# Reading mutations in a minibinder against a thioesterase domain

The target is a thioesterase domain-containing protein from Parvularcula bermudensis.

Target sequence: MGDWPGGMPPFLARVEGGEFEGWYTLVDAPNFAQFAGPFYFSFDEEDNAPVAAMALAAHHQNLGGTGHGGALMTFVDMAAFHTITPEVPDWKAVTVGVSCDFVGAGPIGGVLRCKGEILRAGGRSLFTRGLVTAAGAPVLNWSAHLMRMPTKGRG

Starting binder: MDFFERLEEDPDARDAFLKLQELVLRGPGGDFSEEDLEIAVDAFDAFFDDPDDVDPLKDAADRIFN

Predicted starting complex, target first:
Amino acid sequence: MGDWPGGMPPFLARVEGGEFEGWYTLVDAPNFAQFAGPFYFSFDEEDNAPVAAMALAAHHQNLGGTGHGGALMTFVDMAAFHTITPEVPDWKAVTVGVSCDFVGAGPIGGVLRCKGEILRAGGRSLFTRGLVTAAGAPVLNWSAHLMRMPTKGRG
Amino acid sequence: MDFFERLEEDPDARDAFLKLQELVLRGPGGDFSEEDLEIAVDAFDAFFDDPDDVDPLKDAADRIFN
Repeated sequence: MGDWPGGMPPFLARVEGGEFEGWYTLVDAPNFAQFAGPFYFSFDEEDNAPVAAMALAAHHQNLGGTGHGGALMTFVDMAAFHTITPEVPDWKAVTVGVSCDFVGAGPIGGVLRCKGEILRAGGRSLFTRGLVTAAGAPVLNWSAHLMRMPTKGRG
Repeated sequence: MDFFERLEEDPDARDAFLKLQELVLRGPGGDFSEEDLEIAVDAFDAFFDDPDDVDPLKDAADRIFN
């Protein structure tokens, strides 16, 4: 259901098959998000709010065998970008700040989910927040400050 | 980004930026008022539109923290 505002960007494709059938994901191209992912994006069926997901695989694990904090923070950055999709559907924005409070482990083999919200949207700045869960259990609480492009020095 | 270089040049502006950022990021769970959020958003917007002018950051930080 949930259609991308203004049409699907060229950097996304629909997932065919599997648990995330019909969700959006990044097209296969060399970039950090493809290396760190995969990441999945959709919209809540009831309120159309952006939702993001990540299946934690072996390459995401830390030395103790659970999701690496850095991998989870990368997922937060992706979730924050998707949270602003209603305001910035082409994701032409940059991350200015992110805060993460880890409150639970990300289980390898599990699925991280996040439904974020925009707290405030100005002419340049967007302030967002959300809670990452695994099977309903809290994993981390986050907030993010994103800035609409273009800022010449960061592309 | 131009604003990174500007903040490097002006430690008082950088301090104001970090205080405003910390307040917003640490308080999405209700640690600051809706008015504080609007003041911070306006200050960041003004600064990002003209990074040579750091007064919006300093003024907002003064209004919220002093």

All structures and binding outcomes here are computed predictions, with no measurements behind them.

## Q21L, L37F and F44W

How does the starting binder, the first parent sequence, respond to leucine in helix 2 and bulkier rings in helix 3?

Prediction: The modelled interaction gets much weaker. In the parent, Gln21 hydrogen-bonds to target His145, Leu37 meets target Arg120, and Phe44 rests on target Phe127 and His145. The variant cannot be placed reliably, and no single mutation can be blamed.

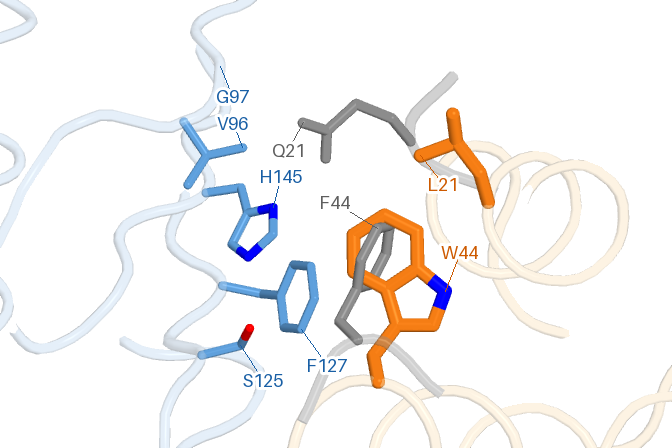
F44W and Q21L, with old side chains gray, new ones orange, and target residues, including Phe127 and His145, blue. The close-ups each come from a single predicted structure, whose polar contacts are dashed; the discussion ignores those that don't recur across predictions.

## F48E

What happens when an acid replaces this ring in helix 3?

Prediction: The variant ranks lower. Binder Phe48 lies against the target's Val96, Arg124, His145 and Met147, with a backbone hydrogen bond to Arg124. Glutamate leaves the docking uncertain, probably because a charged group covers this largely nonpolar patch poorly.

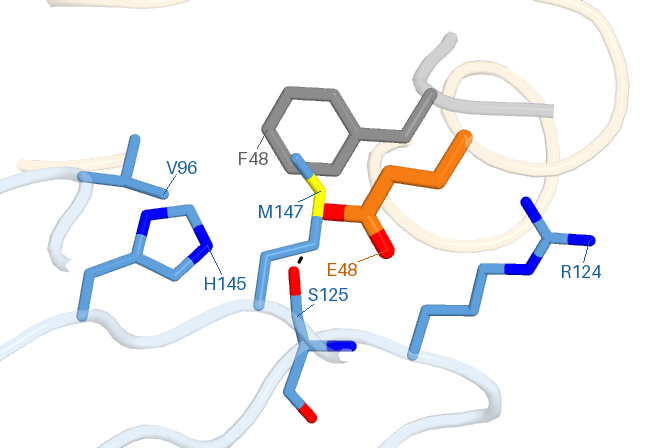
F48E beside target Val96, Arg124, His145 and Met147.

## L25F and E38D

Where does a ring in helix 2, paired with a shorter acid in helix 3, leave the design?

Prediction: The pair is predicted to boost binding and enters the parent sequence. Binder Leu25 touched target Gly97, Ser143 and Ala144. Phe25 gives up Gly97 and a backbone hydrogen bond to Ser143 but reaches the target's Phe127 and His145 rings. Binder Asp38 preserves the salt bridge to target Arg120, to which binder Glu34 gains a backbone hydrogen bond. Aromatic packing may contribute, though neither mutation is tested alone.

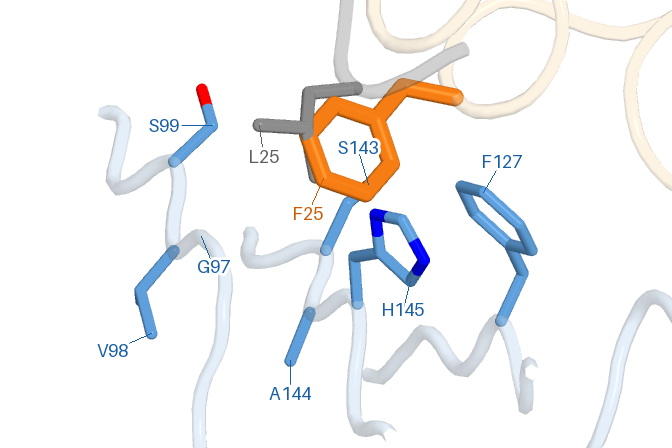
L25F with target Phe127, Ser143, Ala144 and His145.

## D49K

What does reversing this charge in helix 3 do?

Prediction: It is expected to diminish binding. Binder Asp49 packs and forms a salt bridge with target Arg124, which lysine only grazes. Trading attraction for two like charges is the likely cost.

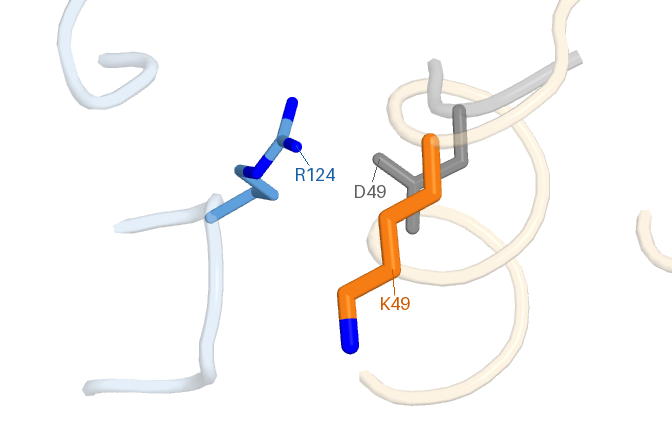
D49K next to target Arg124.

## F17V, F44L and D49N

How do two smaller hydrophobic residues and a neutral amide fare across helices 2 and 3?

Prediction: They rank far lower, and no dependable binding geometry emerges. The mutations remove the Phe17 ring from target Val96, the Phe44 ring from target Phe127 and His145, and the charge facing target Arg124. Their separate costs are unknown.

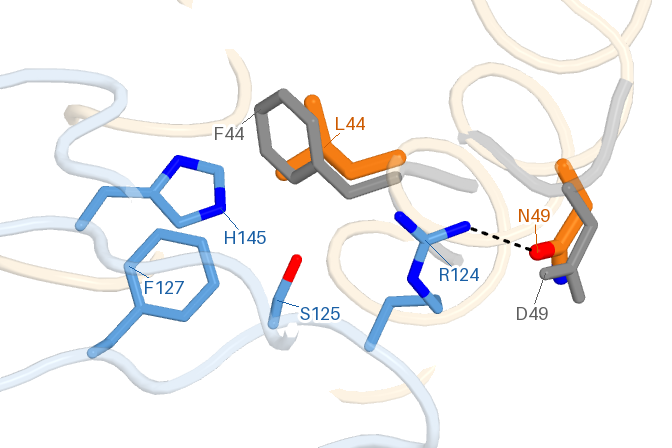
F44L and D49N with target Arg124, Phe127 and His145.

## F25R

What follows from placing arginine at this helix 2 position?

Prediction: The computed interaction weakens. Binder Phe25 sat against target Phe127, Ser143, Ala144 and His145, whereas Arg25 merely brushes target Ser99, Leu119 and Ser143. A flexible, charged chain seems to fit this strand surface less well than a hydrophobic ring.

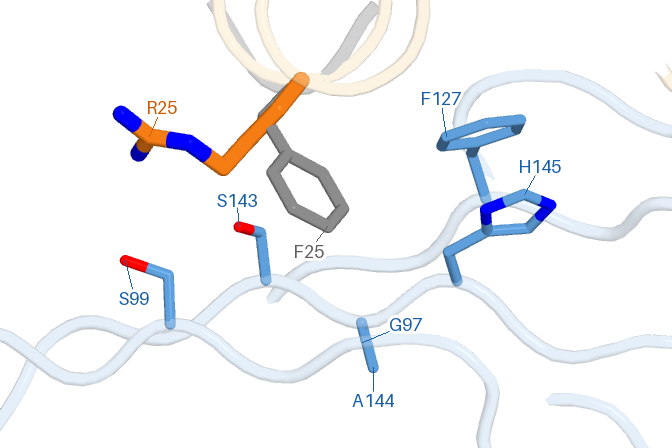
F25R near target Ser99, Phe127, Ser143 and His145.

## Q21R

And arginine one turn earlier in helix 2?

Prediction: The ranking is about level, so the parent keeps Gln21. Arginine still leans on target His145 but loses the hydrogen bond. New contacts, from binder Val24 to target Arg120 and binder Phe25 to target Leu119, may compensate.

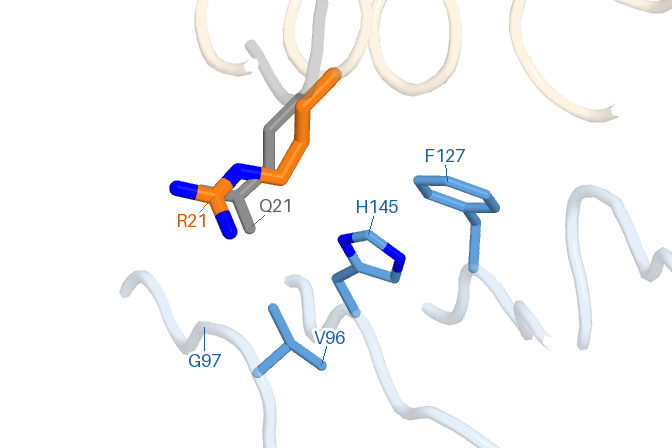
Q21R with target Val96, Phe127 and His145.

## L37W and F48V

What if one side chain in helix 3 grows while another shrinks?

Prediction: Modelled binding falls sharply, leaving no trustworthy placement. Valine may be too small for Phe48's patch around target Val96 and Met147, and tryptophan may crowd target Arg120, where Leu37 rested. The variant does not separate these possibilities.

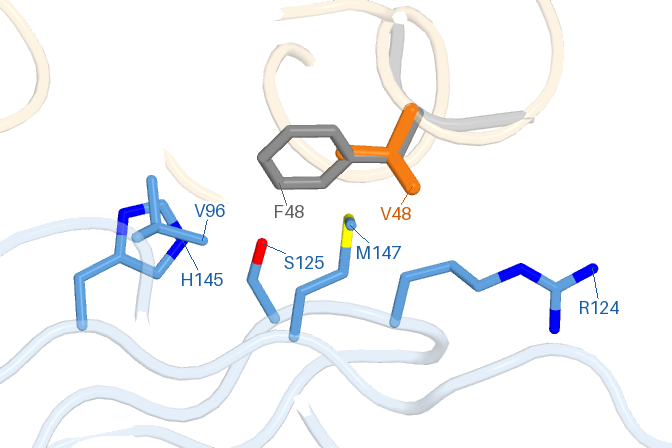
F48V facing target Val96, Arg124, His145 and Met147.

## F3Y, L37V and F44I

How does a hydroxyl in helix 1 combine with two smaller, branched residues in helix 3?

Prediction: The modelled interaction gets stronger, and all three mutations carry forward. Binder Tyr3 retains the parent's contacts with target Val96 and Met147, and Val37 stays on target Arg120. Ile44 only skims target Ser125, Phe127 and His145, making looser contact than Phe44 did.

Elsewhere, binder Asp45 gains packing and a hydrogen bond with target Ser125 while leaving Gly122, and binder Val24 reaches target Arg120. Binder Glu34 loses its backbone hydrogen bond, and Val41 leaves target Phe127. The gain cannot be assigned to one change.

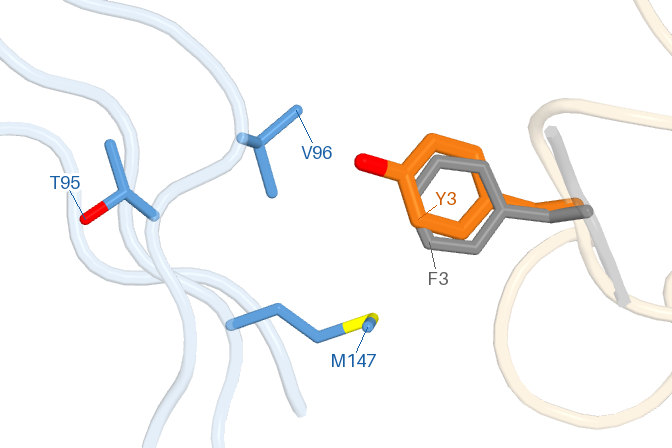
F3Y beside target Thr95, Val96 and Met147.

## Y3F and V24E

What comes of restoring phenylalanine in helix 1 while adding an acid to helix 2?

Prediction: This variant ranks far below the parent and has no reliable docked structure. Phe3 already served against target Val96 and Met147 in earlier designs, so suspicion falls on V24E, which puts charge where valine packed against target Phe127 and Arg120.

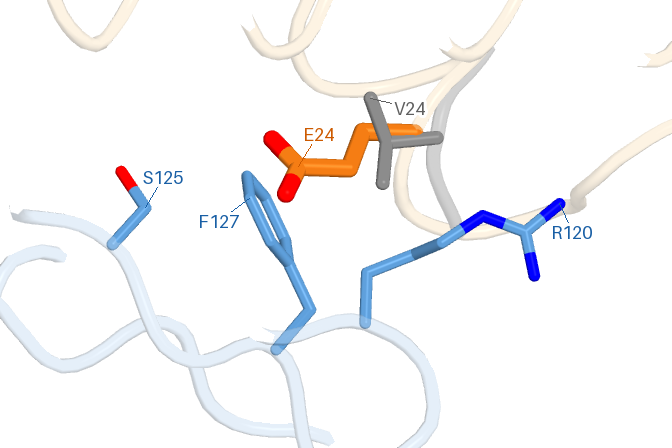
V24E, overlaid on the earlier design's pose, with target Arg120, Ser125 and Phe127.

## V41E

How does the same valine-to-glutamate exchange fare in helix 3?

Prediction: It is predicted to diminish binding. Like valine, binder Glu41 lies against target Arg120, and it adds a salt bridge there and a hydrogen bond to the target's Gly122 backbone. Binder Asp45 loses its packing on target Ser125. These contacts do not readily explain the decline, although stripping water from the acid could be costly.

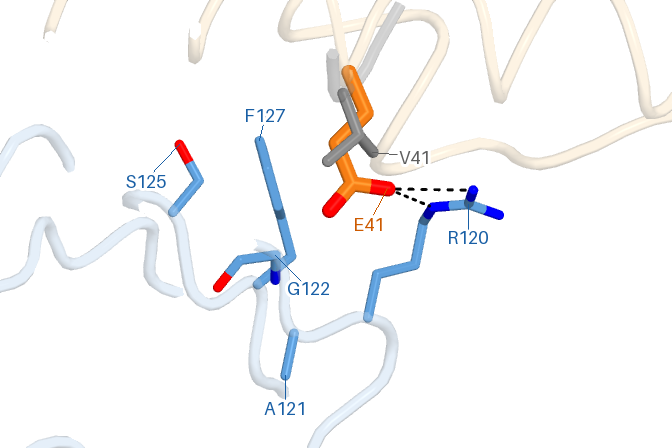
V41E with target Arg120, Gly122 and Ser125.

## I39R

What is the effect of exchanging a helix 3 isoleucine for arginine?

Prediction: The variant ranks higher and becomes the parent sequence. Neither residue holds a lasting contact with the target, so contacts offer no explanation. Arginine might simply suit the surface of this very acidic binder.

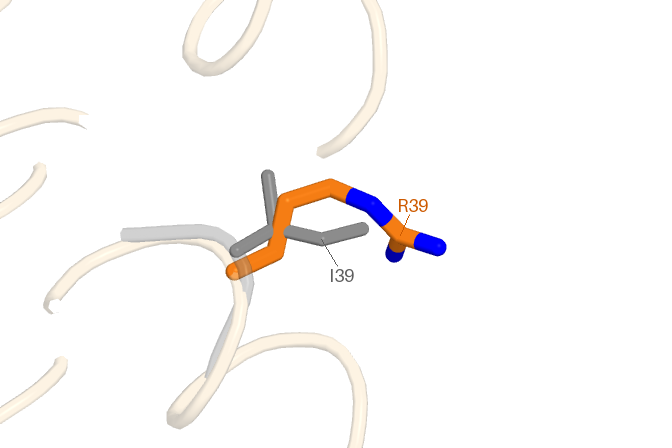
I39R, with no target residue close enough to draw.

## I44S

What does a small polar residue do at this helix 3 position?

Prediction: The modelled interaction gets far weaker. Serine loses isoleucine's light touch on target Ser125, Phe127 and His145, and neighbouring binder Asp45 loses packing and a hydrogen bond with Ser125. Hydrophobic bulk here may support the helix arrangement that positions Asp45.

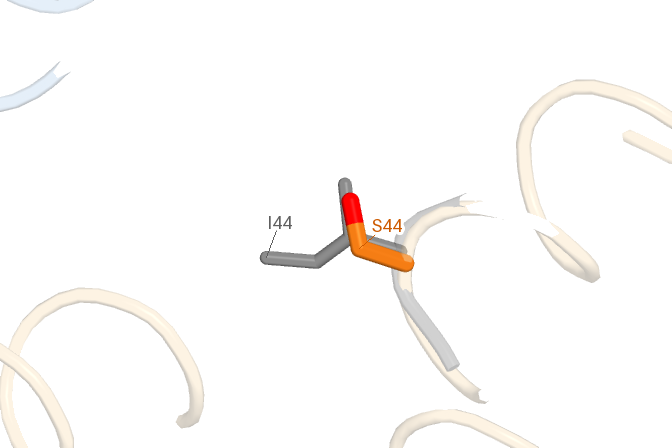
I44S, with the old binder overlaid on the new pose and no target residue within drawing range.

## D31E

Does lengthening an acid in a binder loop matter?

Prediction: Computed binding is essentially unchanged, and Asp31 stays. Neither acid engages the target steadily, and the charge is preserved.

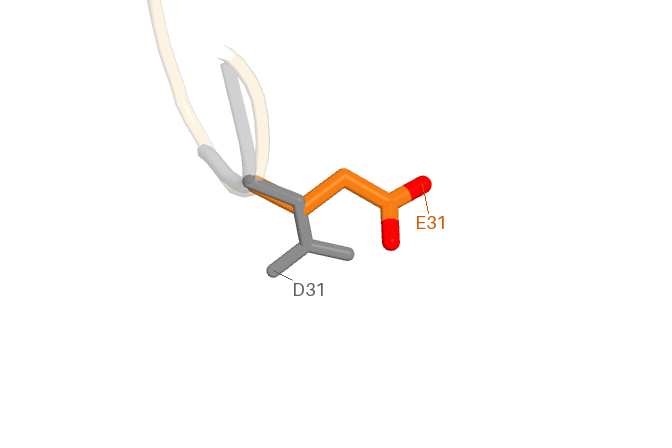
D31E, with no target residue near enough to show.

## Y3D and D45N

What if helix 1 gains an acid while helix 3 loses one?

Prediction: A steep loss of binding is expected, with no credible placement. Binder Tyr3 covered target Val96 and Met147, while Asp45 hydrogen-bonded to the target backbone at Gly123, Arg124 and Ser125. Aspartate probably suits the nonpolar patch poorly, and asparagine is less able to accept bonds from a run of backbone NH groups. Either could be responsible.

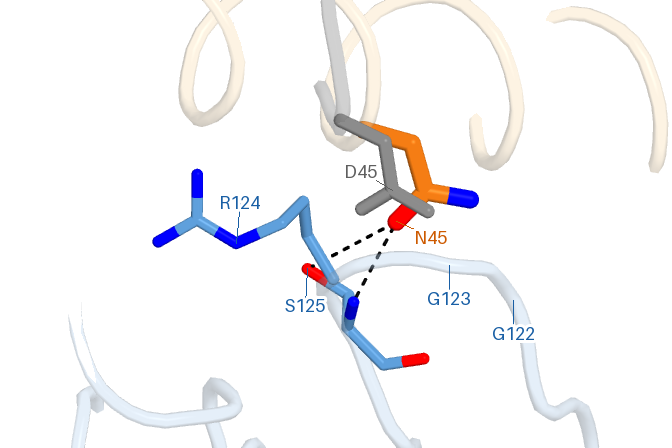
D45N at target Gly122, Gly123, Arg124 and Ser125.

## D2S, E9Q and D15A

How does removing acids from the opening loop and helices 1 and 2 affect the design?

Prediction: Its rank hardly moves, and the parent is retained. None of these positions has a persistent target contact before or after, suggesting that their charges matter little to recognition.

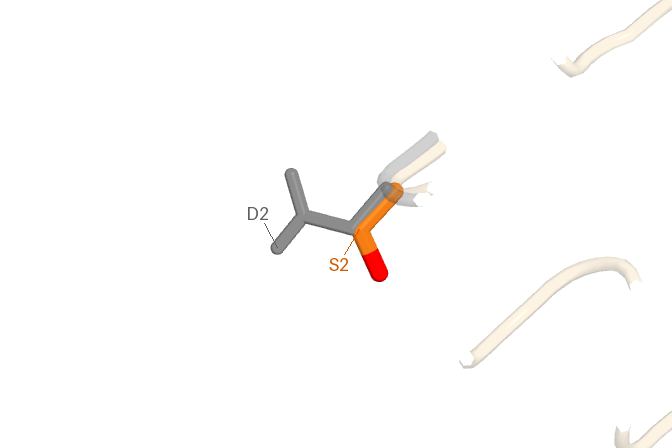
D2S, with no target residue in drawing range.

## F4Q and E22D

What results from an amide in helix 1 and a shorter acid in helix 2?

Prediction: The modelled interaction holds roughly steady, and neither mutation is kept. Old and new residues alike lack stable target contacts, which may explain why even losing a ring is tolerated.

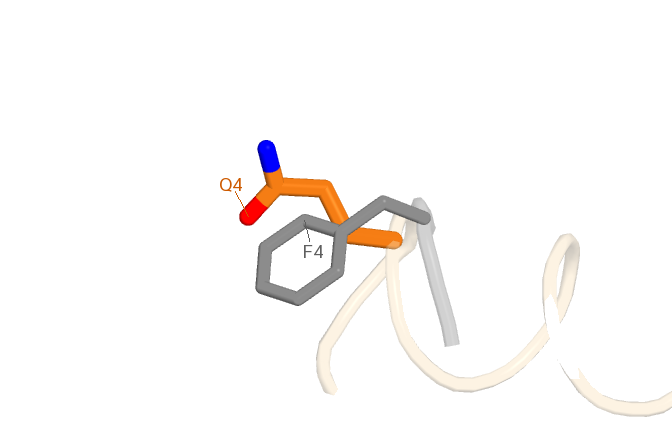
F4Q, with no target residue close enough to appear.

## Y3K, P28R and D38Y

How do positive charges in helix 1 and a loop combine with a ring in helix 3?

Prediction: Together they rank much lower. Binder Lys3 keeps target Met147 but loses Val96, and Arg28 lacks proline's faint contact with target Arg120. Tyr38 forfeits the salt bridge to that arginine, and binder Val41 also loses hold of it. Losses at both patches plausibly contribute.

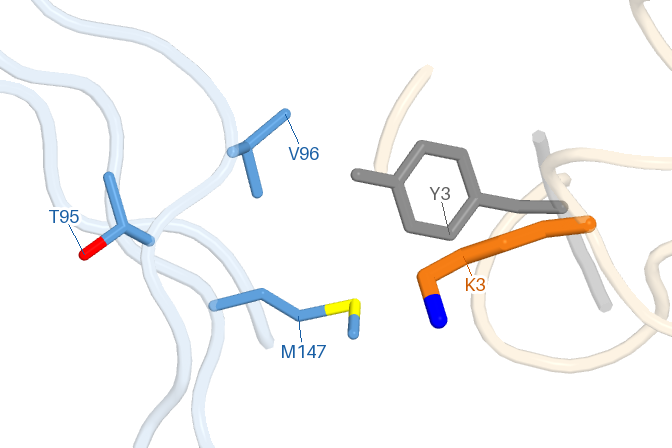
Y3K beside target Thr95, Val96 and Met147.

## V24I, D38H and V41G

What happens with a larger branched residue in helix 2, plus histidine and glycine in helix 3?

Prediction: The combination is predicted to diminish binding greatly. Binder Ile24 maintains valine's contacts with target Arg120 and Phe127, but His38 and Gly41 scarcely reach Arg120. That arginine gains a salt bridge from binder Asp42 while losing those from positions 34 and 38, along with Val37's packing. Binder Asp45 also loses its bond to the target's Arg124 backbone. Disruption around Arg120 is a likely cause.

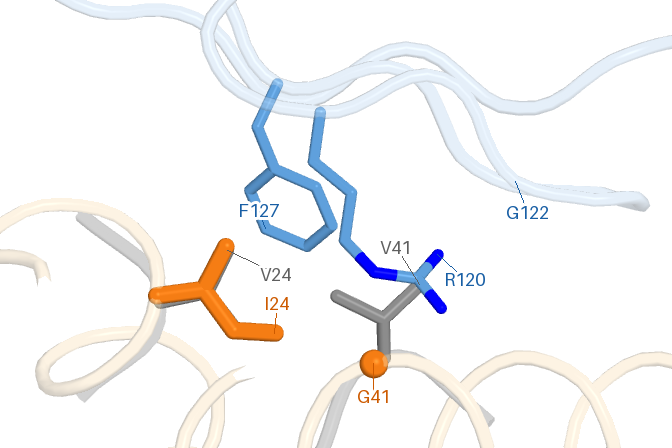
V24I and V41G with target Arg120, Gly122 and Phe127.

## The resulting design and what the target favors

The best design carries F3Y, L25F, L37V, E38D, I39R and F44I, and ranks far above the starting binder.

Final sequence: MDYFERLEEDPDARDAFLKLQELVFRGPGGDFSEEDVDRAVDAIDAFFDDPDDVDPLKDAADRIFN

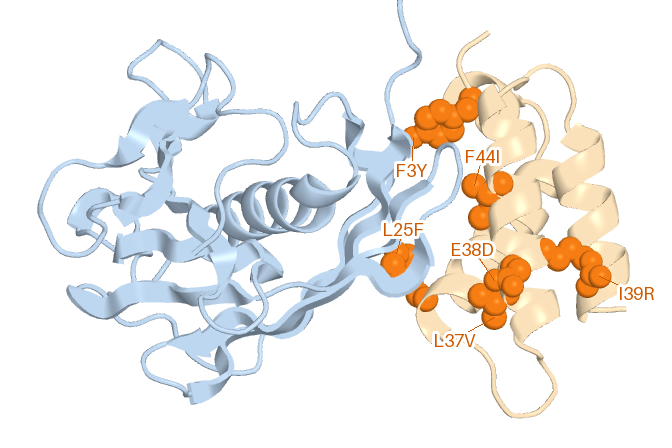
The final complex, with the target pale blue, the binder pale orange, and side chains that differ from the start as orange spheres.

The predictions favor hydrophobic cover for the target's strands. Aromatic binder residues at 3, 17 and 48 gather around target Val96, with 3 and 48 also reaching Met147. A compact hydrophobic residue at 24 and phenylalanine at 25 meet target Phe127. Position 44 appears to need hydrophobic bulk despite little direct contact, while 21 accepts glutamine or arginine beside target His145.

They also favor precisely placed binder acids: Glu34 and Asp38 at target Arg120, Asp45 at the target backbone from Gly123 to Ser125, and Asp49 at target Arg124. Binder valines at 37 and 41 flank Arg120, and arginine is preferred to isoleucine at 39 without a steady contact.

The predictions argue against arginine at 25, glutamate at 41 or 48, serine at 44 and lysine at 49. Less directly, combined mutations warn against charge at 3 or 24 and against removing the acids at 38 and 45. An added salt bridge is no assurance of stronger modelled binding when its acid replaces a well-placed hydrophobic side chain.